# Nanobody variants against a muconolactone isomerase domain-containing protein from Actinomycetota

Target sequence: MNSYMVVATFKDGVTQEEIRELIPAEQAQAKVLEEKGLLGVIKVAMPRRTVFIEAFAQDETDLASTIASLPLAKLWDLEFFATTPPAGTLPQ

Starting nanobody, numbered sequentially along the chain: QVQLQESGGGTVQPGGSLKLSCSAAPEIAFLIGYMGWFRQAPGQEREFVAGISIESGTTYYADSVKGRFTISRDNAMNAVYLQMNSVKAEDTAVYYCAAFNFYSRSFSTDEVQYWGQGTQVTVSS

In silico complex, binder last:
Amino acid sequence: MNSYMVVATFKDGVTQEEIRELIPAEQAQAKVLEEKGLLGVIKVAMPRRTVFIEAFAQDETDLASTIASLPLAKLWDLEFFATTPPAGTLPQ
Amino acid sequence: QVQLQESGGGTVQPGGSLKLSCSAAPEIAFLIGYMGWFRQAPGQEREFVAGISIESGTTYYADSVKGRFTISRDNAMNAVYLQMNSVKAEDTAVYYCAAFNFYSRSFSTDEVQYWGQGTQVTVSS
């Protein structure tokens, strides 16, 4: 499995009400994906209306399918970044 | 800018009552899925006290406070309250408001998105 950071920015005009309506389903689906080992740490950056999602997939096609299964995905503009672990395992 | 604002701490006698309040700034409130309280006594680790789901209103309590403390919410004010009844000396601590985004999976300190500055509660005669 490869590691990715997904940057999900809410589209202009998305309201708090639209997000709130989807939260129960978003939580349920995110839990399913986490239990499959497909999601890691998720952080929210409110000033930029952005969600940072650590994700794991075989390739970007599988990644896109995984993220699209989240109910909030239709409200996001998405950018995928392939990531590598830091070199913190080096002896020093 | 303060993202969580706590109030209501102070000194209370054993067996007495105290109410803590915490409000979330409007710009972060819509992303919060859970809010709650942790506490830290001198020389101890920060421990979970009570939490509430913002969407469902489901409440969660540490065993040490069940039956004595009640957490509640006011979603219009983006606020949660901790009603502390029948307080004991062991309830003396700094109480921290904590907010969790709606992806949070537990009331672990590692999952806290925002912390309050803390408010002191002292139970003494």

All structures and binding outcomes here were predicted by computation, and none was measured.

## I54->D

The binder bearing I54->D was predicted to engage the target about as tightly as the starting design did. In CDR2, I54 had only grazed target R20, and aspartate found no steady partner despite the opposite charge nearby. Binder Y103 and R105 gained contacts with target V44 and K31, respectively, without net benefit. The replacement was not kept.

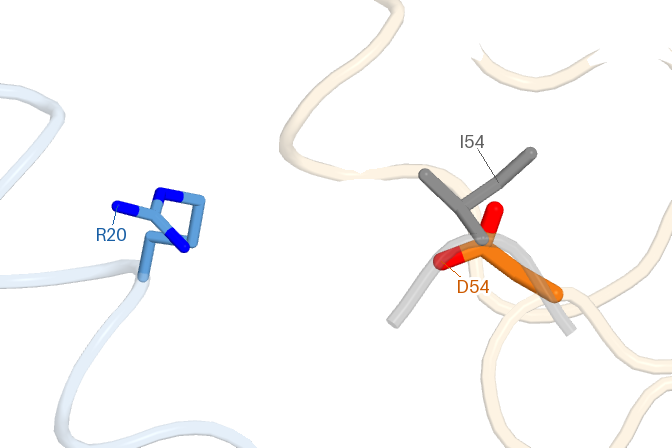
I54->D beside target R20, with the old side chain gray, the new one orange and target residues blue. Each close-up shows one of several predicted models, with close polar atoms joined by dashes; only those that persist from model to model count as bonds in the text.

## R105->K

In the presence of R105->K, predicted binding appeared essentially unaffected. The CDR3 arginine had formed a salt bridge with target E34. Lysine lost the bridge but still lay against E34, so a positive charge nearby may have been enough. The starting design remained the best so far.

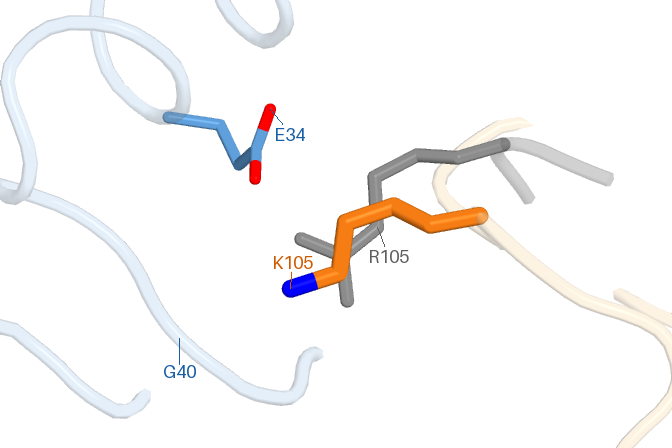
R105->K with target E34 and G40.

## I32->Y

Relative to the starting design, I32->Y gave a roughly equivalent binder in the prediction. This CDR1 isoleucine had only brushed target R20, and the larger tyrosine made no lasting contact. Binder Y103 gained target V44 while binder F30 lost target M46. The replacement was set aside.

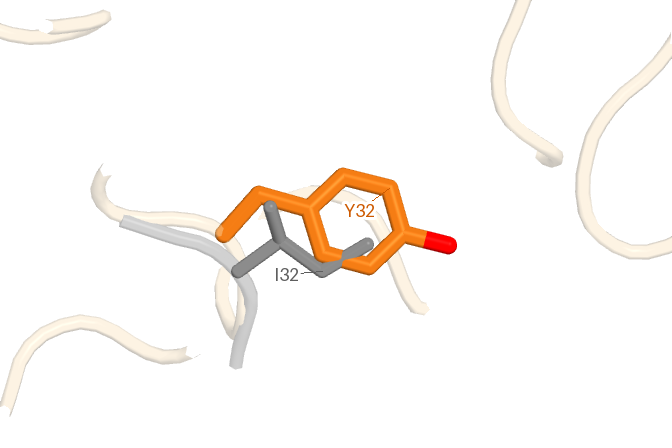
I32->Y, with no target residue close enough to be drawn.

## F30->A

Variant F30->A brought a large gain in predicted affinity. The CDR1 phenylalanine had rested against target Q16, I19 and M46, whereas alanine touched only Q16. However, binder I28, I32 and E55 gained contacts with target P47, M46 and P24, respectively. The ring had probably kept the surrounding loops from settling against the target. This variant became the best design so far.

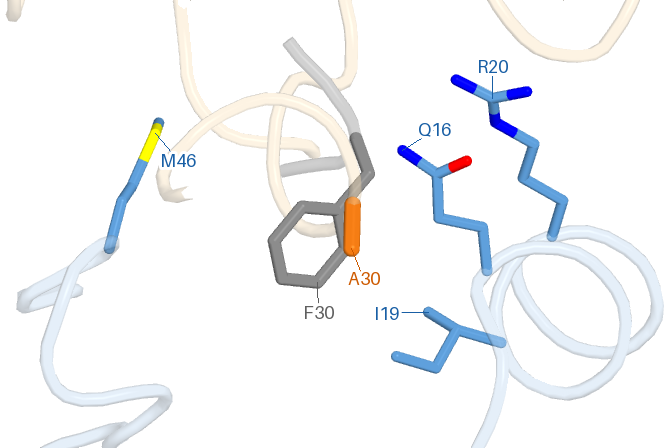
F30->A with target Q16, I19, R20 and M46.

## I28->T/Y103->L/Y114->L

Our model suggested that I28->T/Y103->L/Y114->L greatly hindered recognition of the target. In CDR3, Y103 had hydrogen-bonded to target E26 and nestled among target A30, I42, V44 and V51. Leucine, lacking the ring and hydroxyl, reached only target Q27 and I42. Binder T28 kept target M46 but lost P47, while binder L114 still touched M46. Losing the tyrosine at 103 was a plausible cause, though it was not isolated. All three replacements were dropped.

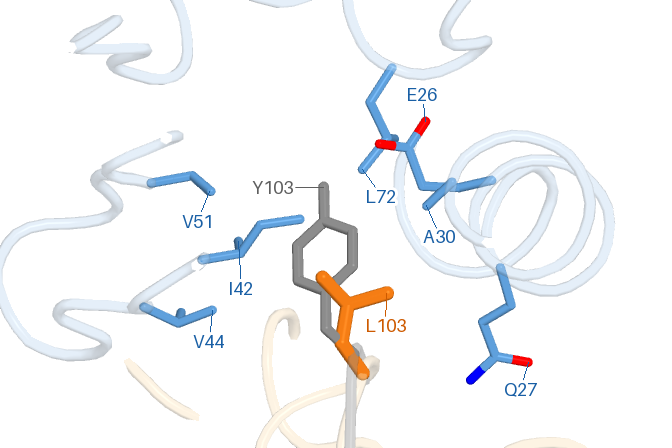
Y103->L with target E26, Q27, A30, I42, V44, V51 and L72.

## L31->V/I32->R/N101->K

The binder bearing L31->V/I32->R/N101->K was predicted to engage the target far less tightly than the best design so far. Binder L31 had sat among target F10, I19, V44, M46 and R49, with binder I32 against M46 and N101 against V44. The variant could not be placed reliably on the target, so its contacts were unknown. Shortening the leucine and bringing two positive charges to a largely nonpolar surface could each have contributed. It was discarded.

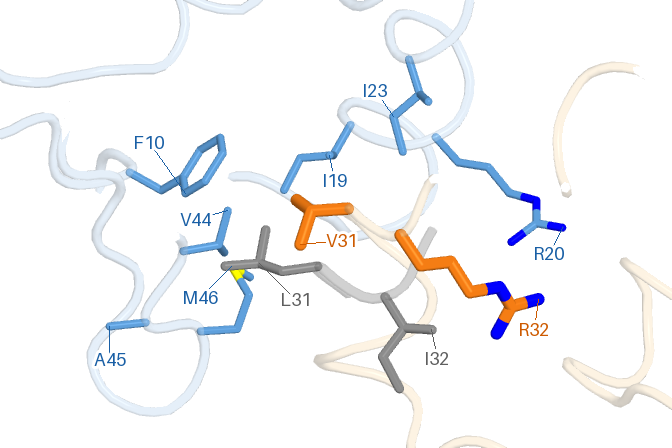
L31->V/I32->R with target F10, I19, R20, I23, V44, A45 and M46.

## I28->L

In the presence of I28->L, predicted binding appeared diminished. Isoleucine in CDR1 had covered target M46 and P47, but leucine retained only M46, and binder Y103 lost target V44 and V51. Since the two side chains are similar in size and greasiness, the position of the branch probably mattered. I28 stayed.

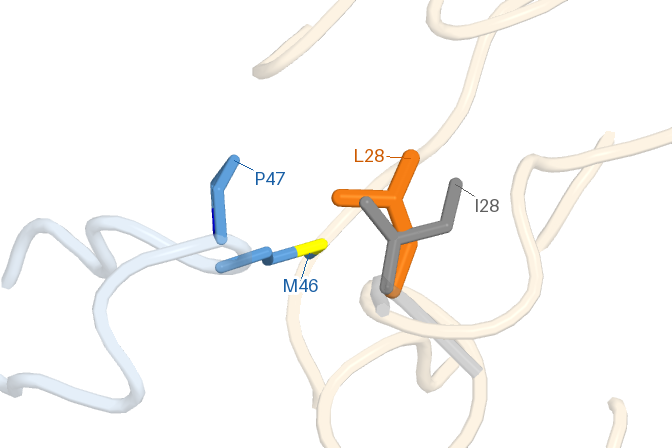
I28->L with target M46 and P47.

## Y114->I

Relative to the best design so far, Y114->I made an approximately equivalent binder in the model. The CDR3 tyrosine had leaned on target M46, which isoleucine only skimmed. Neither the ring nor its hydroxyl seemed essential here, but with no predicted gain, Y114 was retained.

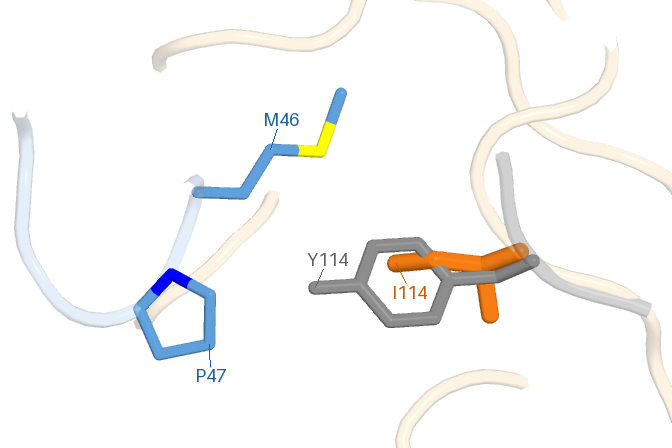
Y114->I with target M46 and P47.

## E55->W

Variant E55->W left predicted affinity about level. The CDR2 glutamate had touched target P24, while tryptophan lay against R20 and I23 on the same helix. The large ring apparently traded one patch for another of similar value, and it was not adopted.

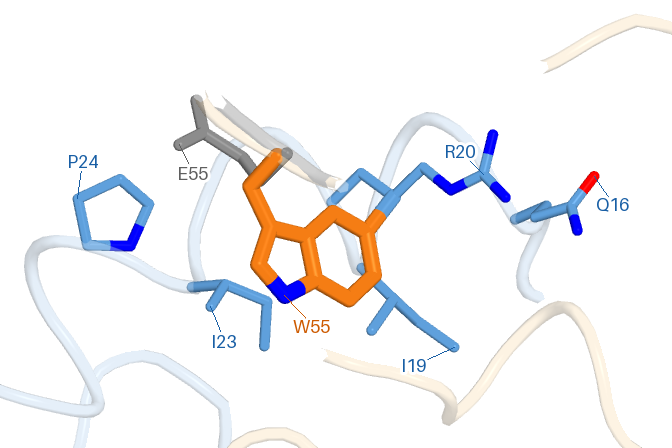
E55->W with target Q16, I19, R20, I23 and P24.

## R105->G

Our model suggested that R105->G hindered recognition of the target. Glycine gave up the salt bridge to target E34 and made no steady contact in its place. Since lysine had been tolerated, the position seemed to need a long, positive side chain, although glycine may also have loosened the loop. R105 stayed.

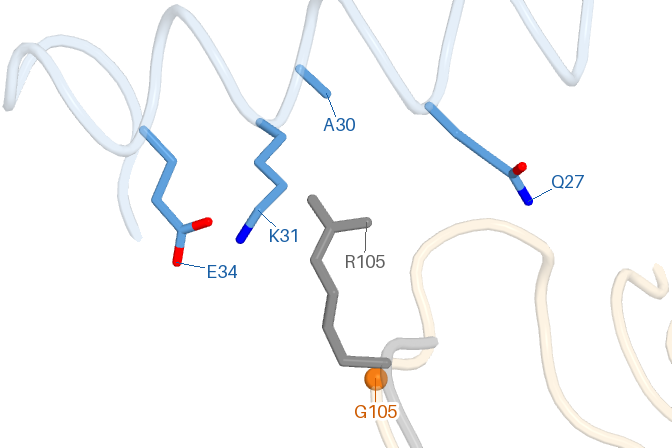
R105->G with target Q27, A30, K31 and E34.

## Y114->N

The binder bearing Y114->N was expected to engage the target less tightly than the best design so far. Asparagine only grazed target M46, where tyrosine had made firmer contact. The tolerated isoleucine had grazed it too, so contacts alone did not explain the difference; a small polar amide may simply suit the methionine less well. The variant was dropped.

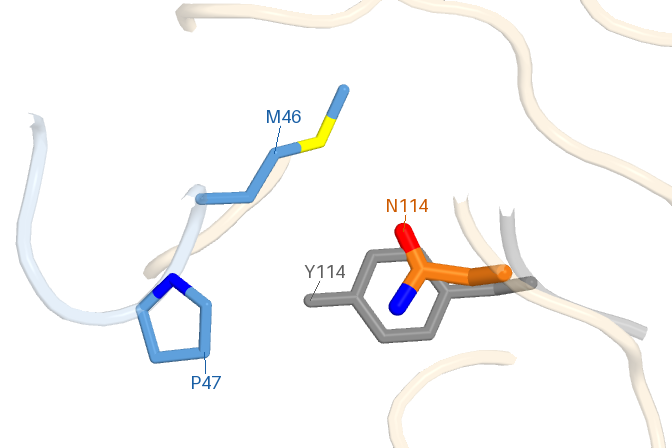
Y114->N with target M46 and P47.

## L31->V

In the presence of L31->V alone, modelled binding appeared diminished. The shorter valine kept target V44 and M46 but no longer reached F10, I19 or R49. Binder I28 also lost target M46 and P47, and binder I32 lost M46, suggesting that leucine anchored this stretch of CDR1. The predicted loss was smaller than with L31->V/I32->R/N101->K, so valine accounted for only part of that result. L31 was kept.

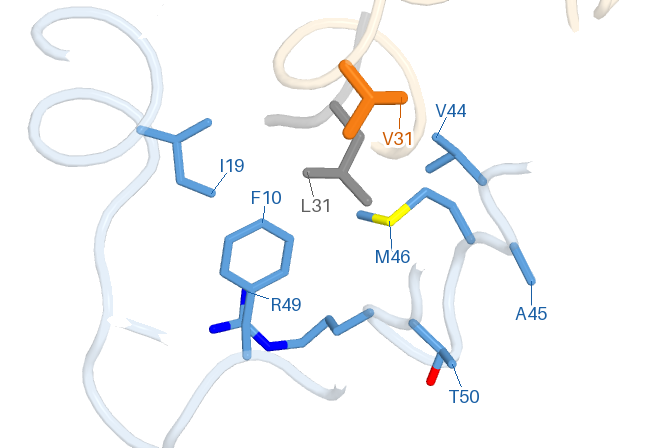
L31->V with target F10, I19, V44, A45, M46, R49 and T50.

## N101->M

Relative to the best design so far, N101->M made a far poorer binder in the prediction. Methionine touched target V44, as the CDR3 asparagine had. Binder I28, I32 and Y103, however, lost target P47, M46 and V44, respectively, and binder P26 gained a backbone hydrogen bond to target Q16. The longer side chain may have pushed the loops out of position despite suiting valine chemically. It was rejected.

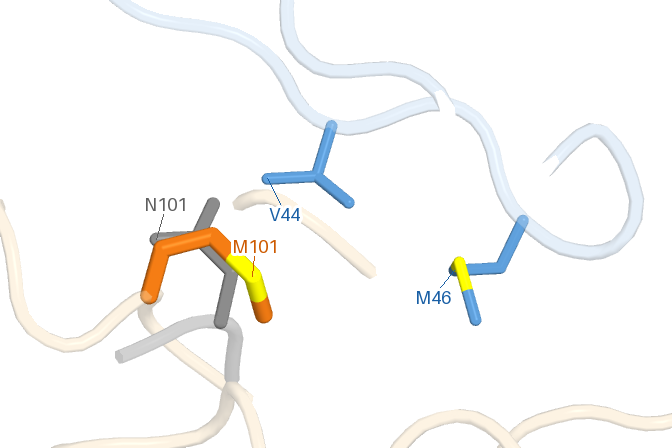
N101->M with target V44 and M46.

## E27->W/I28->F/L31->I

Variant E27->W/I28->F/L31->I suffered a large loss of predicted affinity. In CDR1, W27 settled against target P47, which glutamate had only brushed, but F28 lost steady contact with both M46 and P47. Binder I31, like the earlier valine, kept only target V44 and M46. Binder I32 and Q113 also lost M46, and Y103 lost target V51. The loop probably fitted less well overall, though no single replacement could be blamed. None was carried forward.

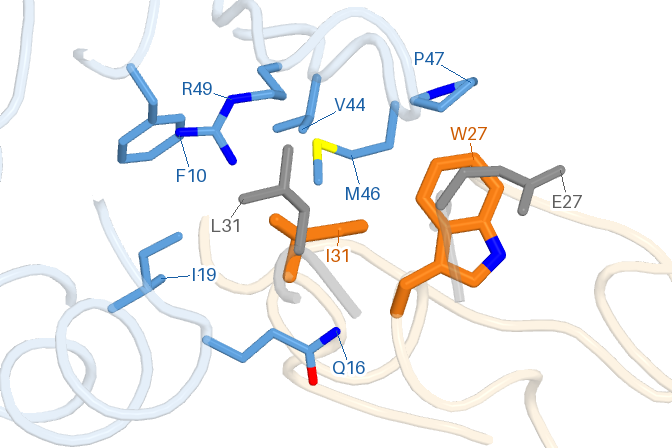
L31->I/E27->W with target F10, Q16, I19, V44, M46, P47 and R49.

## N101->H

Our model suggested that N101->H hindered recognition of the target, though less severely than methionine had. Histidine preserved the contact with target V44, and binder A29 gained a backbone hydrogen bond to target R20. These contacts did not explain the decline, but every residue tried here was larger than asparagine, hinting at limited room. N101 stayed.

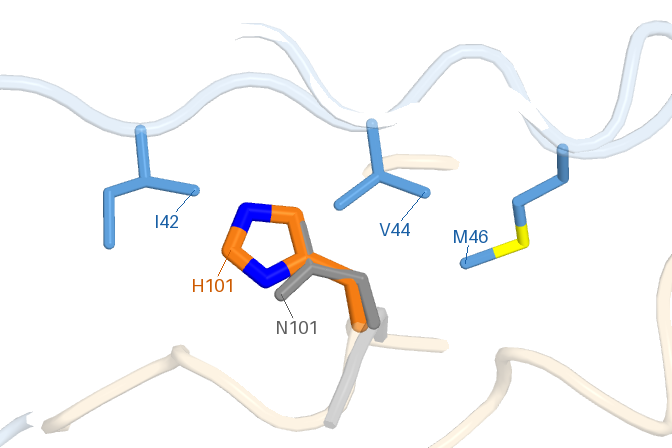
N101->H with target I42, V44 and M46.

## A30->T

The binder bearing A30->T was predicted to engage the target less tightly than the best design so far. Alanine had simply touched target Q16; threonine added a hydrogen bond to it and reached target I19, while binder Q113 lost target M46. As with phenylalanine, extra local contact seemed to come at the expense of the wider fit. Alanine was retained.

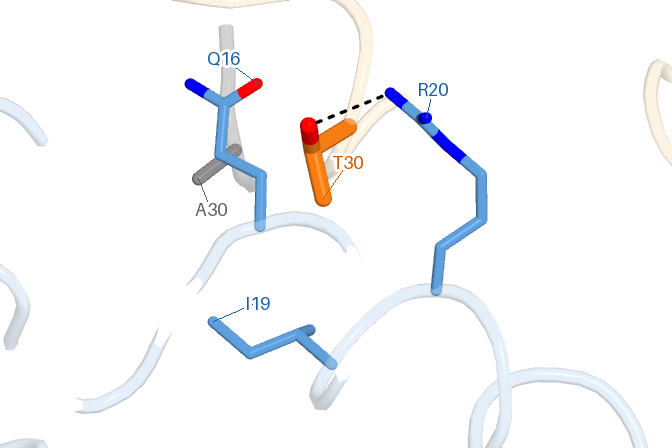
A30->T with target Q16, I19 and R20.

## E55->A

In the presence of E55->A, predicted binding appeared enhanced. Glutamate had touched target P24, whereas alanine met target I23, and neighboring binder I54 came to rest against target R20. Tryptophan had also removed the charge, without benefit, so small size probably helped CDR2 approach the helix. This became the best design so far.

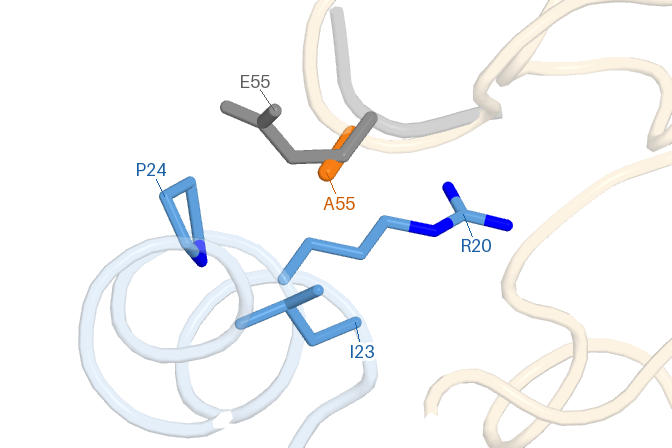
E55->A with target R20, I23 and P24.

## S56->T/F102->L/R105->K

Relative to the best design so far, S56->T/F102->L/R105->K made a better binder in the prediction. In CDR2, T56 brushed target P24, where serine had had no steady contact. In CDR3, L102 lost the phenylalanine's contacts with target E26 and L72 but kept I23 and the backbone hydrogen bond to Q27. Binder K105 preserved the salt bridge with target E34, and framework N75 gained a backbone hydrogen bond to target R20. R105->K alone had been neutral in the starting design, and the gain could not be assigned to any one replacement. All three were kept.

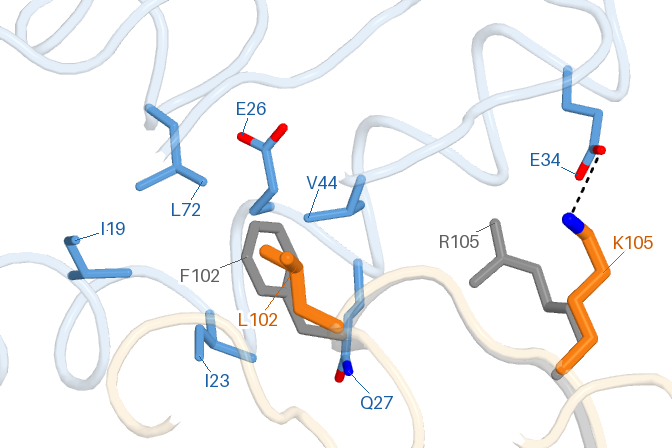
F102->L/R105->K with target I19, I23, E26, Q27, E34, V44 and L72.

## Overall design and target preferences

The best design overall carried F30->A/E55->A/S56->T/F102->L/R105->K. It had a confidently modelled interface and was predicted to bind far better than the starting nanobody.

Final sequence: QVQLQESGGGTVQPGGSLKLSCSAAPEIAALIGYMGWFRQAPGQEREFVAGISIATGTTYYADSVKGRFTISRDNAMNAVYLQMNSVKAEDTAVYYCAAFNLYSKSFSTDEVQYWGQGTQVTVSS

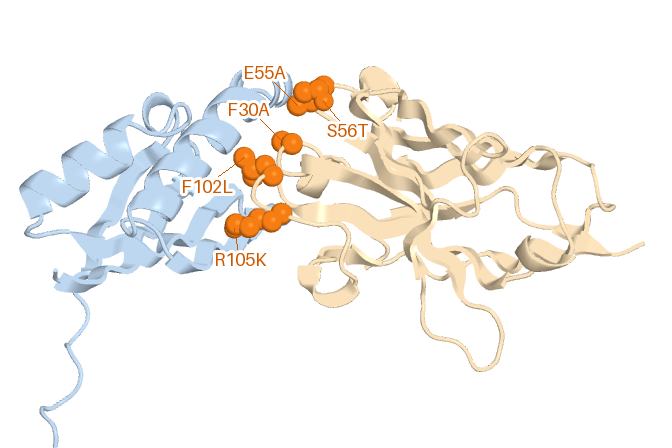
The final complex, with the target pale blue, the binder pale orange and side chains that differ from the start as orange spheres.

The predictions favored closely fitted nonpolar side chains around target V44, M46 and P47. Binder L31 reached from there to target F10, I19 and R49, isoleucine suited binder position 28, and tyrosine or isoleucine served at 114. Against target V44, compact asparagine was preferred at binder position 101.

They also favored keeping binder Y103, which joined a hydrogen bond to target E26 with a ring against I42, V44 and V51, although it was never replaced alone. Arginine or lysine at binder position 105 suited target E34. Further modelled hydrogen bonds, not directly tested, linked binder Y34 and the L102 backbone to target Q27, binder Q113 to the target V44 backbone, and framework N75 and N78 to the target's Q16 and R20 patch.

Facing the target surface from Q16 to P24, alanine was favored at binder positions 30 and 55. The predictions argued against larger residues at binder positions 30 and 101, shortening L31, swapping I28 for leucine, glycine at 105 and asparagine at 114. They repeatedly rewarded the fit of the loops as a whole over extra contacts from a single side chain.